# Side-chain swaps in a minibinder against adenosine 5'-phosphosulfate reductase

The target is bacterial adenosine 5'-phosphosulfate reductase.

Target sequence: MLKELDLTTLNTALSTASPQEVIRWAVDTFGARLAMQSSMQKTACALMHMAAEICPEIEIIFVDTGVHFPETLALRDEYQQRFHLNIRTVAPKLTWEEQFAKYGRHLYLYDDEFDPPGYRECCRLRKEIPFLEAVQGRFDAVIGGLMRAEGGTRSRIDVVSPDPRLPGYKIYPLAHWSEEQVDAYIREHDLPVHPLYAHGYASIGCHTCTTPIREGEPKRAGRWRHIREAHPERYKDGLYCGINLEDRRPRGS

Starting binder sequence: QNYKEQFDFLKFVIKNATPKEKKILAKHYAEIIESMIKKFEEDPSSDSSDLLKLFKEMYEFFLSFLR

This is the structural model for those sequences.
Amino acid sequence: MLKELDLTTLNTALSTASPQEVIRWAVDTFGARLAMQSSMQKTACALMHMAAEICPEIEIIFVDTGVHFPETLALRDEYQQRFHLNIRTVAPKLTWEEQFAKYGRHLYLYDDEFDPPGYRECCRLRKEIPFLEAVQGRFDAVIGGLMRAEGGTRSRIDVVSPDPRLPGYKIYPLAHWSEEQVDAYIREHDLPVHPLYAHGYASIGCHTCTTPIREGEPKRAGRWRHIREAHPERYKDGLYCGINLEDRRPRGS
Amino acid sequence: QNYKEQFDFLKFVIKNATPKEKKILAKHYAEIIESMIKKFEEDPSSDSSDLLKLFKEMYEFFLSFLR
């Protein structure tokens, strides 16, 4: 059951493969032990459509944090219904009220580096733990939507890499795509996307931690704006939750 | 009605916030709600009038914490 991949050879071969070829390879390699993670962002929309074409039985894990925009939940429902996808919604164990009662504060308002516990603990409780509980021991690989074109810590991701949390592998079929290629795919297939993109949003997460951006701001300027603006020198390159290992900030930097 | 449930949730959040937290929350949601008002005022659909009224009420609610 241990699938020992030669990652150097594999990533060389897959770096020039289409996303569909990567997904086909993943299906052939992992079978029923392959899952997909979806956040309902544009990249996830493209991947879900490719999955519907290739293997609609792939289990798609969507984490309902309890604080998504209503449009995010509606988009999940539209994809499941329109494309007959196998979407499994998982949720944190605590309601927001129970989380507040446990910590005595609204965690997302605080910077974990300067006044812990804060937004990282919120993301751990509401995103990371429900996701890991849904996949750990059940799947040998999980497809995600990260791209090198997103920059920062993502700029060097491989198509396939180890994930010790499964344990197993994570797979990024869009790793080498540009944002323009994603947009072109969405237009070509007339795919639904989050309606707030048309209203000044460029990256969309929980409504607690997402705002529109101003003209000229980076795409993630609306993510955790209240923390990023309180500590601009520390978060000049952006701020992320810890659900993707590639996004985790090195300590002491 | 999902928005009505979301606004009830936000009233819970701000009710249990410190004065400093209330200002952070109010700025954040005032910005979001303003963008939603713009979205629905630009939409030719007439079925958004009750929702737009709800957004305007919540906008004023959050602005009251910033005065």
């Amino acid at each position: 059951m241990l699938k020992e991949l030669d990652l150097t050879t594999l990533n060389t071969a897959l770096s020039t493969a289409s996303p569909q070829e990567v997904i086909r390879w993943a299906v052939d390699t992992f079978g029923a032990r392959l899952a997909m993670q979806s956040s309902m962002q544009k990249t996830a929309c493209a991947l879900m459509h490719m999955a519907a074409e290739i293997c609609p039985e792939i289990e798609i894990i969507f984490v309902d944090t309890g604080v998504h925009f209503p449009e995010t939940l509606a988009l999940r429902d539209e994809y499941q219904q329109r494309f007959h996808l196998n979407i499994r919604t998982v949720a944190p164990k605590l309601t927001w009220e129970e989380q507040f009662a446990k910590y005595g504060r609204h965690l997302y308002l605080y910077d974990d580096e300067f006044d812990p516990p804060g937004y990282r603990e919120c993301c751990r409780l509401r995103k990371e733990i429900p996701f890991l509980e849904a996949v750990q021991g059940r799947f040998d690989a999980v497809i995600g939507g990260l791209m090198r074109a997103e920059g920062g810590t993502r700029s060097r991701i491989d198509v396939v890499s180890p994930d010790p949390r499964l344990p197993g592998y994570k797979i990024y079929p869009l790793a080498h795509w540009s944002e323009e290629q994603v947009d072109a795919y969405i237009r070509e297939h007339d795919l639904p996307v989050h309606p707030l993109y048309a209203h000044g949003y460029a990256s969309i997460g929980c409504h607690t931690c997402t705002t529109p951006i101003r003209e000229g701001e980076p795409k993630r300027a609306g993510r955790w704006r209240h923390i990023r603006e309180a500590h601009p020198e520390r978060y000049k390159d952006g701020l992320y939750c810890g659900i993707n290992l590639e996004d985790r900030r090195p300590r002491g930097s | 009605q999902n928005y009505k449930e979301q606004f009830d949730f936000l009233k819970f959040v701000i009710k249990n916030a410190t004065p400093k937290e209330k200002k952070i929350l109010a700025k954040h949601y005032a910005e979001i709600i303003e963008s939603m008002i713009k979205k629905f005022e630009e939409d030719p659909s007439s079925d958004s009038s009750d929702l737009l009224k709800l957004f305007k009420e919540m906008y004023e609610f959050f602005l009251s914490f910033l005065r």

All structures and changes in binding described here are computed predictions, not measurements.

1. The binder's Ile32, in helix 2, rests against the target's Thr211. What does p.Ile32Val do? Predicted binding is greatly improved, and this variant becomes the baseline. Val32 keeps Thr211 and adds the target's Phe69, while binder residues Phe12, Ser35 and Lys39 gain contacts with the target's Phe100, Tyr201 and Glu71, respectively. Losing one carbon probably lets the helix settle more snugly while keeping a hydrophobic contact.

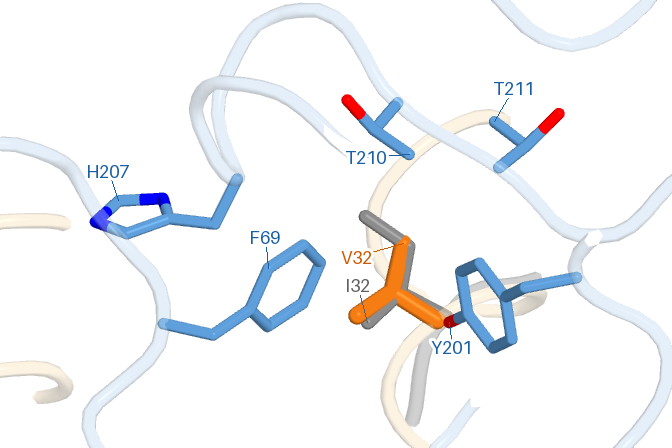
The p.Ile32Val swap near target Phe69 and Thr211, with the old side chain gray, the new one orange and target residues blue. The close-ups each come from a single predicted structure, whose polar contacts are dashed; some don't hold up in repeat predictions, and the text doesn't count them.

2. Binder Tyr3 touches target Pro70 and hydrogen-bonds to Glu71, while binder Lys39 forms a salt bridge with Glu71 and lies against Pro195, Leu196 and His199. How do p.Tyr3His and p.Lys39Leu fare together? The pair is superior by the score and joins the baseline. His3 preserves both of tyrosine's interactions. Leu39 gives up the salt bridge and Leu196 but keeps its other neighbors, and binder Glu42 gains a hydrogen bond to target His199. Leucine may suit this partly nonpolar patch, though neither swap is tested alone.

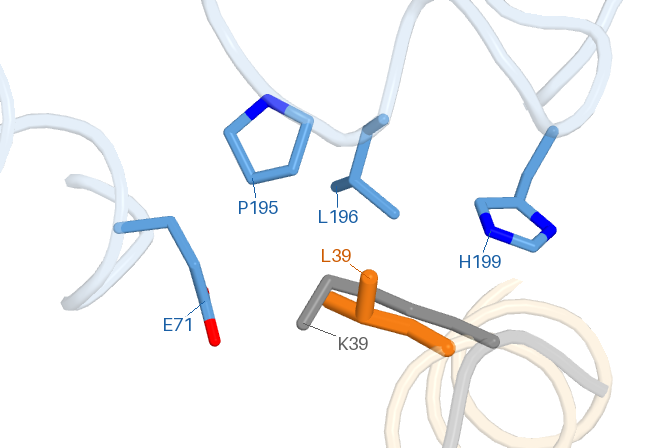
The p.Lys39Leu swap among target Glu71, Pro195, Leu196 and His199.

3. Binder Val13 touches target His106, with a backbone hydrogen bond between them, and binder Ser35 hydrogen-bonds to target Tyr201. What follows from p.Val13Leu with p.Ser35Tyr? Predicted binding is much weaker, so the baseline stands. Leu13 keeps His106 and adds target Trp96. Tyr35 abandons Tyr201 for the target's Pro212 and His199, bonding to the latter's backbone, and binder His3 and Gln6 lose contacts with target Pro70 and His207, respectively. The added bulk at either site may shift the binder.

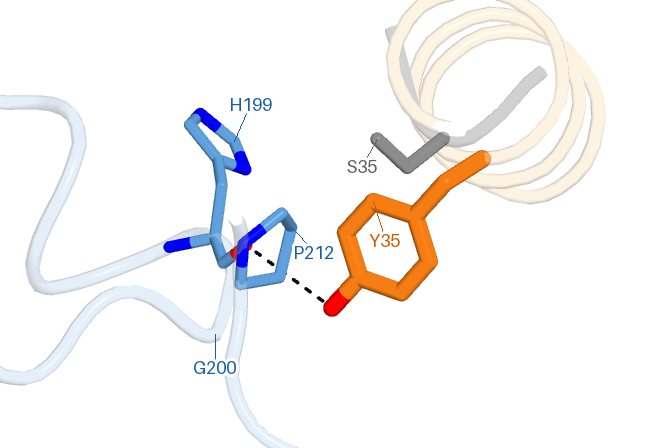
The p.Ser35Tyr swap near target His199 and Pro212, with the old binder laid onto the new pose.

4. Binder His28 lies along the target loop from Thr208 to Thr211 and hydrogen-bonds to the backbone of His207 and Thr208. What is the effect of p.His28Ser? Predicted binding falls sharply, and the swap is dropped. The variant cannot be placed on the target with confidence. Serine can form hydrogen bonds, but is probably too short to reach that backbone or cover the loop as the histidine ring does.

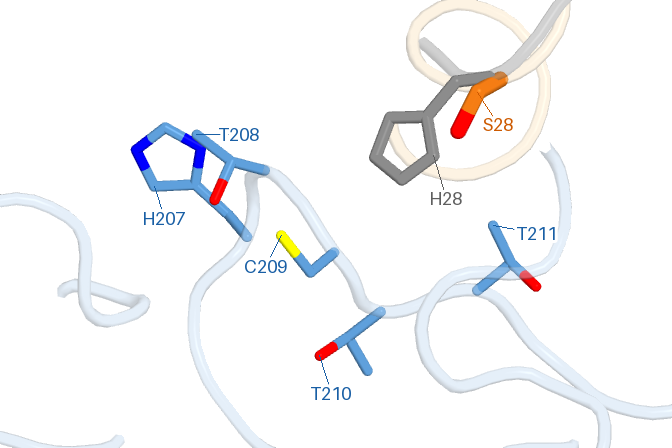
The p.His28Ser swap near target His207 to Thr211, with the variant laid onto the baseline pose.

5. At the binder's N-terminus, Gln1 touches target Leu73. Does p.Gln1Leu change anything? Predicted binding is essentially unchanged, and Gln1 stays. Leu1 only grazes the target's Gly66, Pro70 and Leu73. A chain end is probably too mobile to profit from a more hydrophobic side chain.

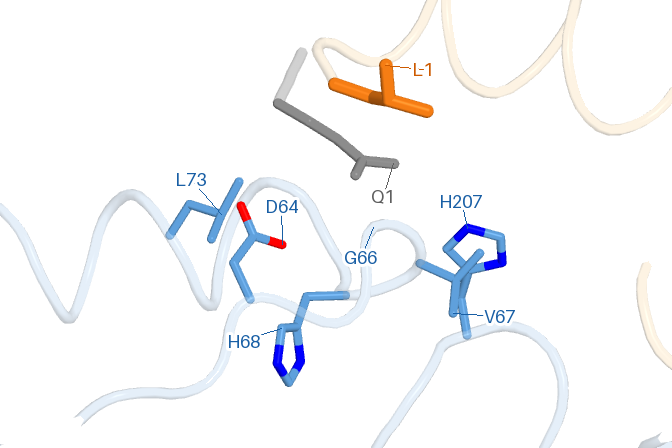
The p.Gln1Leu swap near target Gly66 and Leu73.

6. Binder Phe12 sits against target Glu97 and Phe100, and binder Leu39 against Glu71, Pro195 and His199. What do p.Phe12Gln and p.Leu39Asn bring? The variant is far inferior by the score and is set aside. Gln12 finds no stable partner, and Asn39 keeps only His199, now with a hydrogen bond. That bond apparently cannot repay the loss of nonpolar packing, although the cost cannot be divided between the sites.

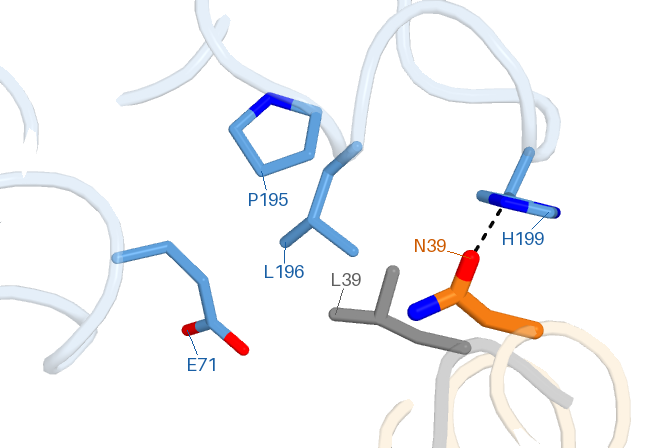
The p.Leu39Asn swap among target Glu71, Pro195, Leu196 and His199.

7. Binder Asn16 touches target Phe100, and binder Glu21 lies against Leu109 and Tyr110, hydrogen-bonding to the tyrosine. The binder's Lys27 forms a salt bridge with target Glu229, and its Glu42 bonds to His199. How does it respond to p.Asn16Phe, p.Glu21Trp, p.Lys27Tyr and p.Glu42Phe? Predicted binding is greatly reduced, and none is kept. No reliable arrangement of the complex emerges. Aromatic rings may crowd these sites as well as disrupt their polar pairings, but no single swap can be blamed.

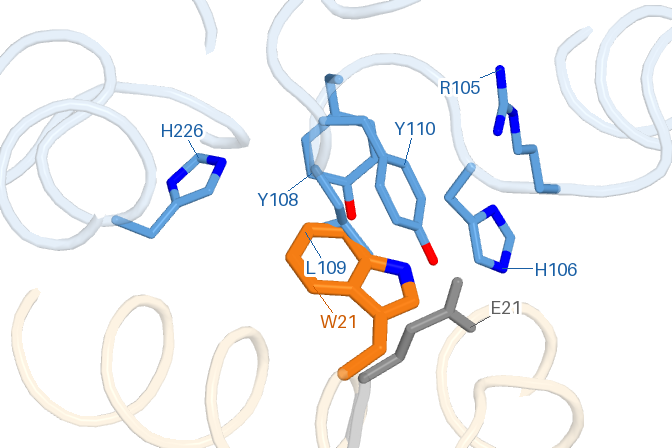
The p.Glu21Trp swap near target Leu109 and Tyr110, with the variant laid onto the baseline pose.

8. Binder His3 contacts target Pro70 and Glu71, and binder Gln6 touches His207. The binder's Ala17 grazes target His106, and its Glu42 bonds to His199. What comes of p.His3Asn, p.Gln6Tyr, p.Ala17His and p.Glu42Leu? The baseline is retained, as predicted binding is far weaker. The variant's position on the target is uncertain, so contacts cannot explain the result. Losing the ring at position 3 and crowding at position 6 are both possibilities.

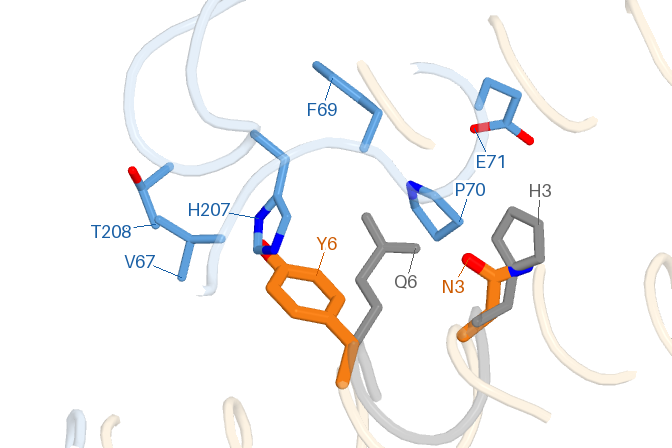
The p.Gln6Tyr and p.His3Asn swaps near target Pro70, Glu71 and His207, with the variant laid onto the baseline pose.

9. Binder Glu21 hydrogen-bonds to target Tyr110, and binder Lys27 pairs with target Glu229. Where do p.Glu21Lys and p.Lys27Ile lead? By the score this variant is markedly inferior, and it is discarded. It has no dependable bound structure. Lysine cannot accept a hydrogen bond as glutamate does, and isoleucine cannot form a salt bridge, so either loss could be responsible.

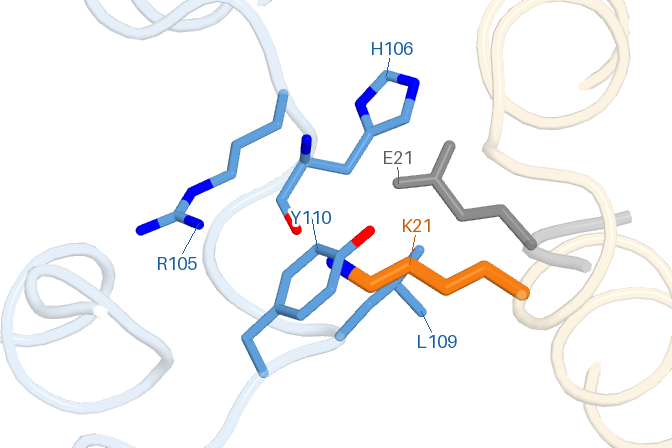
The p.Glu21Lys swap near target Leu109 and Tyr110, with the variant laid onto the baseline pose.

10. Binder Asn16 touches target Phe100, and binder His28 grips the loop from His207 to Thr211. The binder's Val32 meets target Phe69 and Thr211, and its Met36 meets Phe69 and Leu196. What happens with p.Asn16Met, p.His28Gln, p.Val32Ser and p.Met36Phe? Predicted binding is much reduced, leaving the baseline as it was. Met16 keeps Phe100, and Phe36 lies against Leu196 and His199. Gln28 only brushes target His226, however, and Ser32 makes just glancing contacts. A loosened middle of helix 2 is the likeliest cause, in line with variant 4.

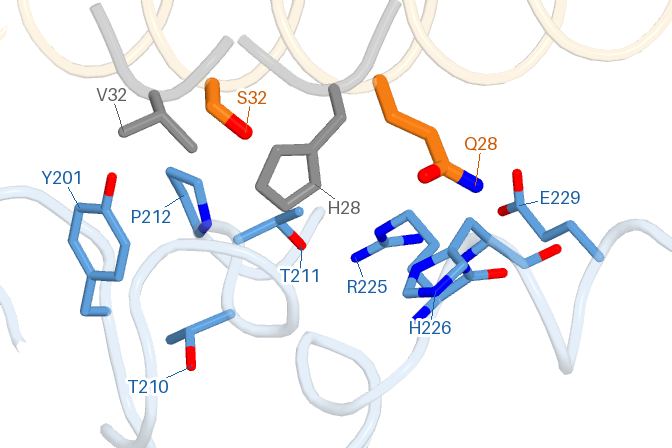
The p.His28Gln and p.Val32Ser swaps near target Thr211, Pro212 and His226.

11. Binder Phe12 and Asn16 both touch target Phe100, and Phe12 also meets Glu97. Binder Tyr29 hydrogen-bonds to target His207 and the Thr208 backbone, while binder Leu39 contacts Glu71, Pro195 and His199. What is the result of p.Phe12Trp, p.Asn16Leu, p.Tyr29Phe and p.Leu39Ile? Predicted binding weakens greatly, and the set is not adopted. No bound structure can be trusted. Phenylalanine lacks tyrosine's hydrogen-bonding hydroxyl, which makes position 29 a suspect, though the other swaps may contribute.

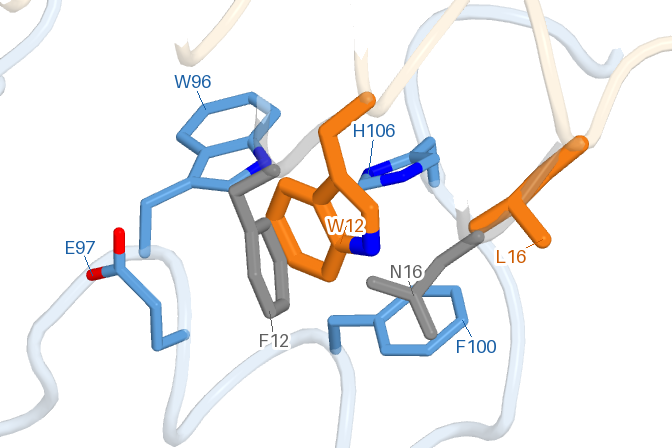
The p.Phe12Trp and p.Asn16Leu swaps near target Trp96, Glu97, Phe100 and His106.

12. Binder Gln1 touches target Leu73, binder Asn2 grazes Pro70, and binder His3 meets Pro70 and bonds to Glu71. The binder's His28 holds the target's His207 loop. How do p.Gln1Asn, p.Asn2Gln, p.His3Phe and p.His28Gln perform? They are far inferior by the score, and the baseline carries on. The docking is again uncertain. Replacing His28 was costly even alone, so it may suffice as a cause, but Phe3 also cannot make the bond to Glu71.

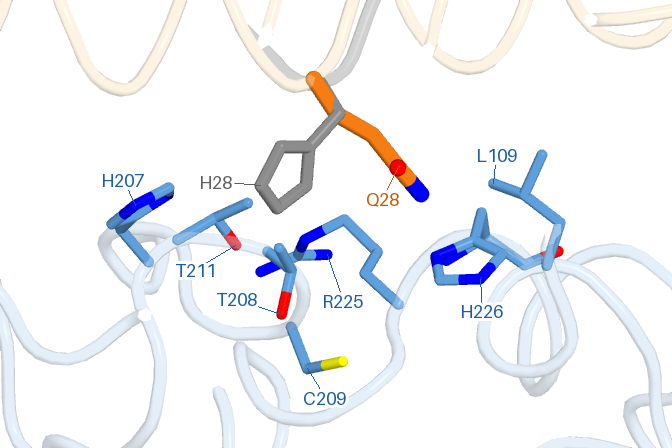
The p.His28Gln swap near target His207, Thr208 and Cys209, with the variant laid onto the baseline pose.

13. Binder Phe12 contacts target Glu97 and Phe100, and binder Leu25 contacts Tyr108 and Leu109. The binder's Glu31 touches target Pro212 and forms a salt bridge with Arg214, and its Glu42 bonds to His199. What do p.Phe12Met, p.Leu25Ile, p.Glu31Gln and p.Glu42Lys do together? Predicted binding barely moves, so the baseline is kept. Met12 retains only Glu97 and Ile25 only Leu109, Gln31 shifts to target Thr211, and Lys42 has no lasting contact. The lost interactions, salt bridge included, seem dispensable here.

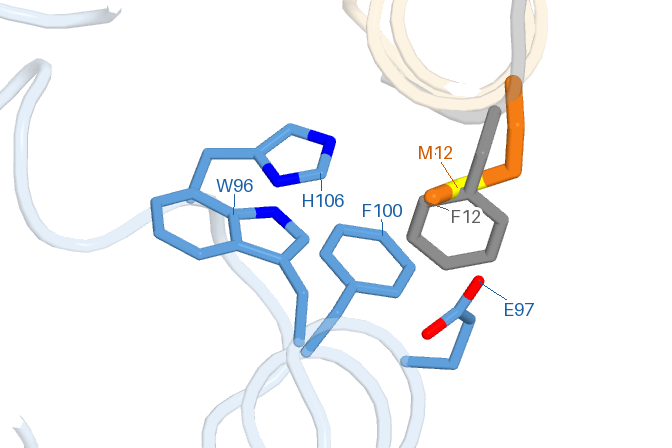
The p.Phe12Met swap near target Glu97 and Phe100.

14. Binder Phe12 lies on target Glu97 and Phe100, whereas binder Lys38 scarcely reaches His199. What about p.Phe12Met with p.Lys38Thr? The variant is about level by the score and is not carried forward. Met12 again holds only Glu97, and Thr38 remains marginal. Methionine may preserve enough nonpolar contact to stand in for phenylalanine, where the glutamine of variant 6 kept no steady contact.

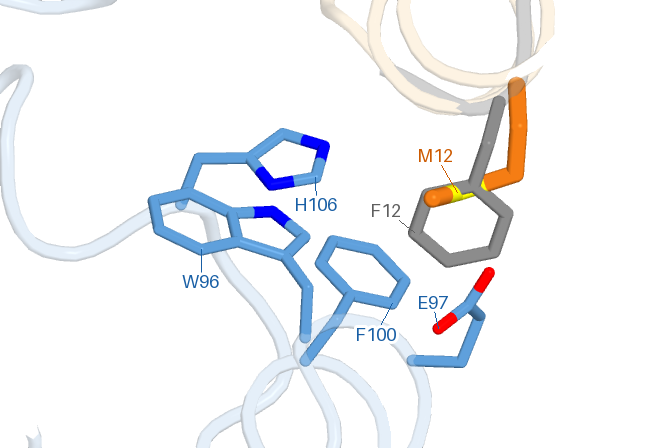
The p.Phe12Met swap among target Trp96, Glu97, Phe100 and His106.

15. Binder Lys38 only skims target His199. What does reversing its charge with p.Lys38Asp do? Predicted binding is about the same, and lysine remains. Asp38 is just as loosely engaged. Position 38 probably faces mostly solvent, which would explain why it tolerates positive, neutral and negative side chains.

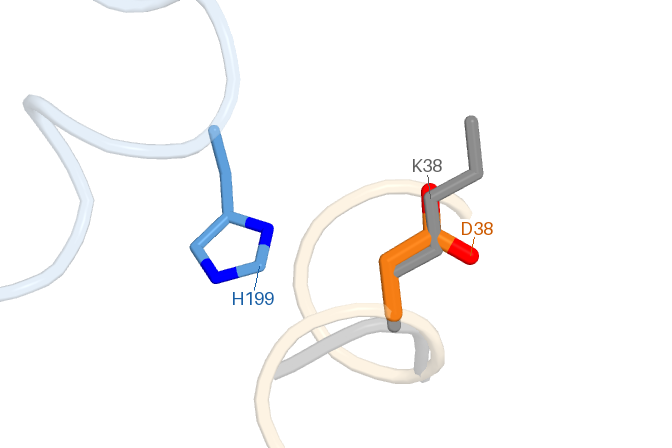
The p.Lys38Asp swap beside target His199.

16. Binder Glu21 rests on target Leu109 and Tyr110 and hydrogen-bonds to the latter. How does p.Glu21Asn fare alone? Predicted binding is sharply reduced, so glutamate stays. The complex cannot be modelled with confidence. Asparagine is polar but shorter and uncharged, which suggests that glutamate's reach, charge or both matter. This swap isolates a position also changed in variants 7 and 9.

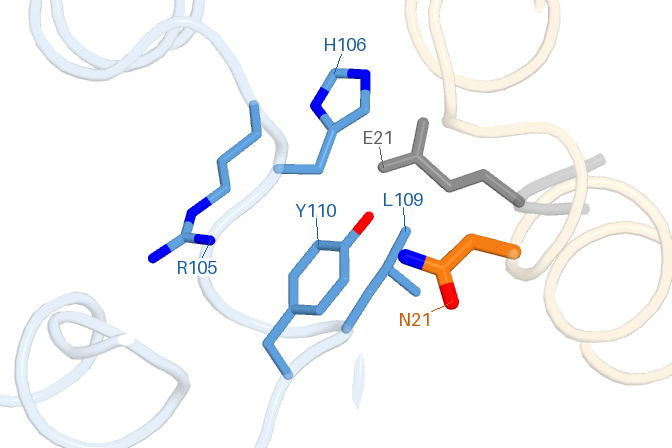
The p.Glu21Asn swap near target Leu109 and Tyr110, with the variant laid onto the baseline pose.

17. Binder Gln6 touches target His207, and binder Phe12 meets Glu97 and Phe100. The binder's Val13 contacts target His106, with a backbone hydrogen bond, while its Ala17 grazes the same residue. What follows from p.Gln6Met, p.Phe12Trp, p.Val13Ser and p.Ala17Leu? Predicted binding is stronger, and all four enter the baseline. Met6 adds target Pro70, and Trp12 spans the target's Trp96, Glu97, Phe100 and His106. Ser13 keeps valine's interactions, and Leu17 covers Phe100 and His106, as binder Asn16 loses Phe100. Fuller coverage of this aromatic patch probably helps, but no swap earns the credit alone. Trp12 also appeared in variant 11, so its value may depend on the accompanying swaps.

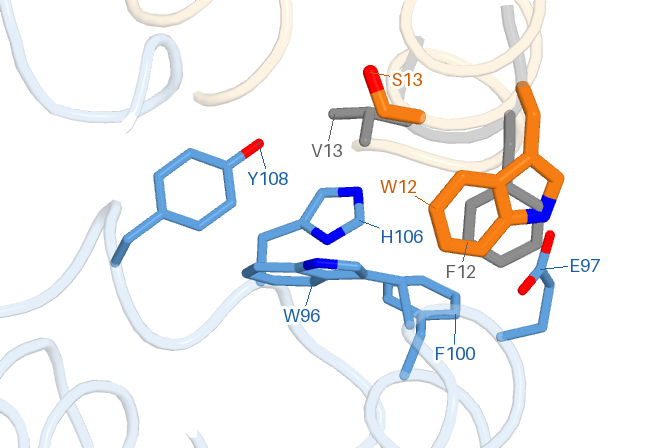
The p.Phe12Trp and p.Val13Ser swaps near target Trp96, Glu97, Phe100 and His106.

The best design combines the swaps of variants 1, 2 and 17, and its predicted binding is far stronger than that of the starting binder.

Final binder sequence: QNHKEMFDFLKWSIKNLTPKEKKILAKHYAEVIESMIKLFEEDPSSDSSDLLKLFKEMYEFFLSFLR

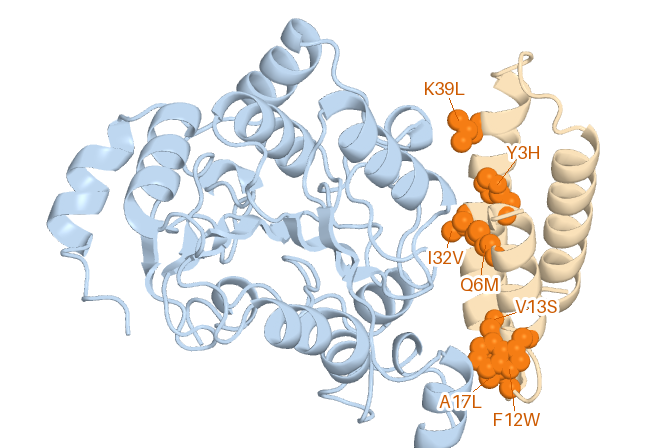
The whole final complex, with the target pale blue, the binder pale orange and side chains that differ from the start as orange spheres.

The predictions favor a binder that holds the target's loop from His207 to Thr211 with His28 and Tyr29, both hydrogen-bonded to its backbone, and that meets target Tyr110 with Glu21. Single swaps support His28 and Glu21, while the case for Tyr29 is indirect. At binder position 32, valine is preferred to isoleucine against target Phe69 and Thr211.

Around this core, the target's Trp96, Phe100 and His106 appear to suit hydrophobic cover from binder Phe9, Trp12 and Leu17, with a small residue at position 13. Binder His3 and Met6 fit near target Pro70, the histidine also bonding to Glu71. Binder Ser35 pairs with target Tyr201, and Leu39 suits the patch at Pro195, Leu196 and His199. Binder positions 1 and 38 tolerate the changes tried.

Above all, the predictions argue against replacing the binder's His28 or Glu21. Less firmly, since these swaps came in groups, they discourage removing the hydroxyl of Tyr29, putting tyrosine at position 35, or placing polar amides at positions 12 and 39.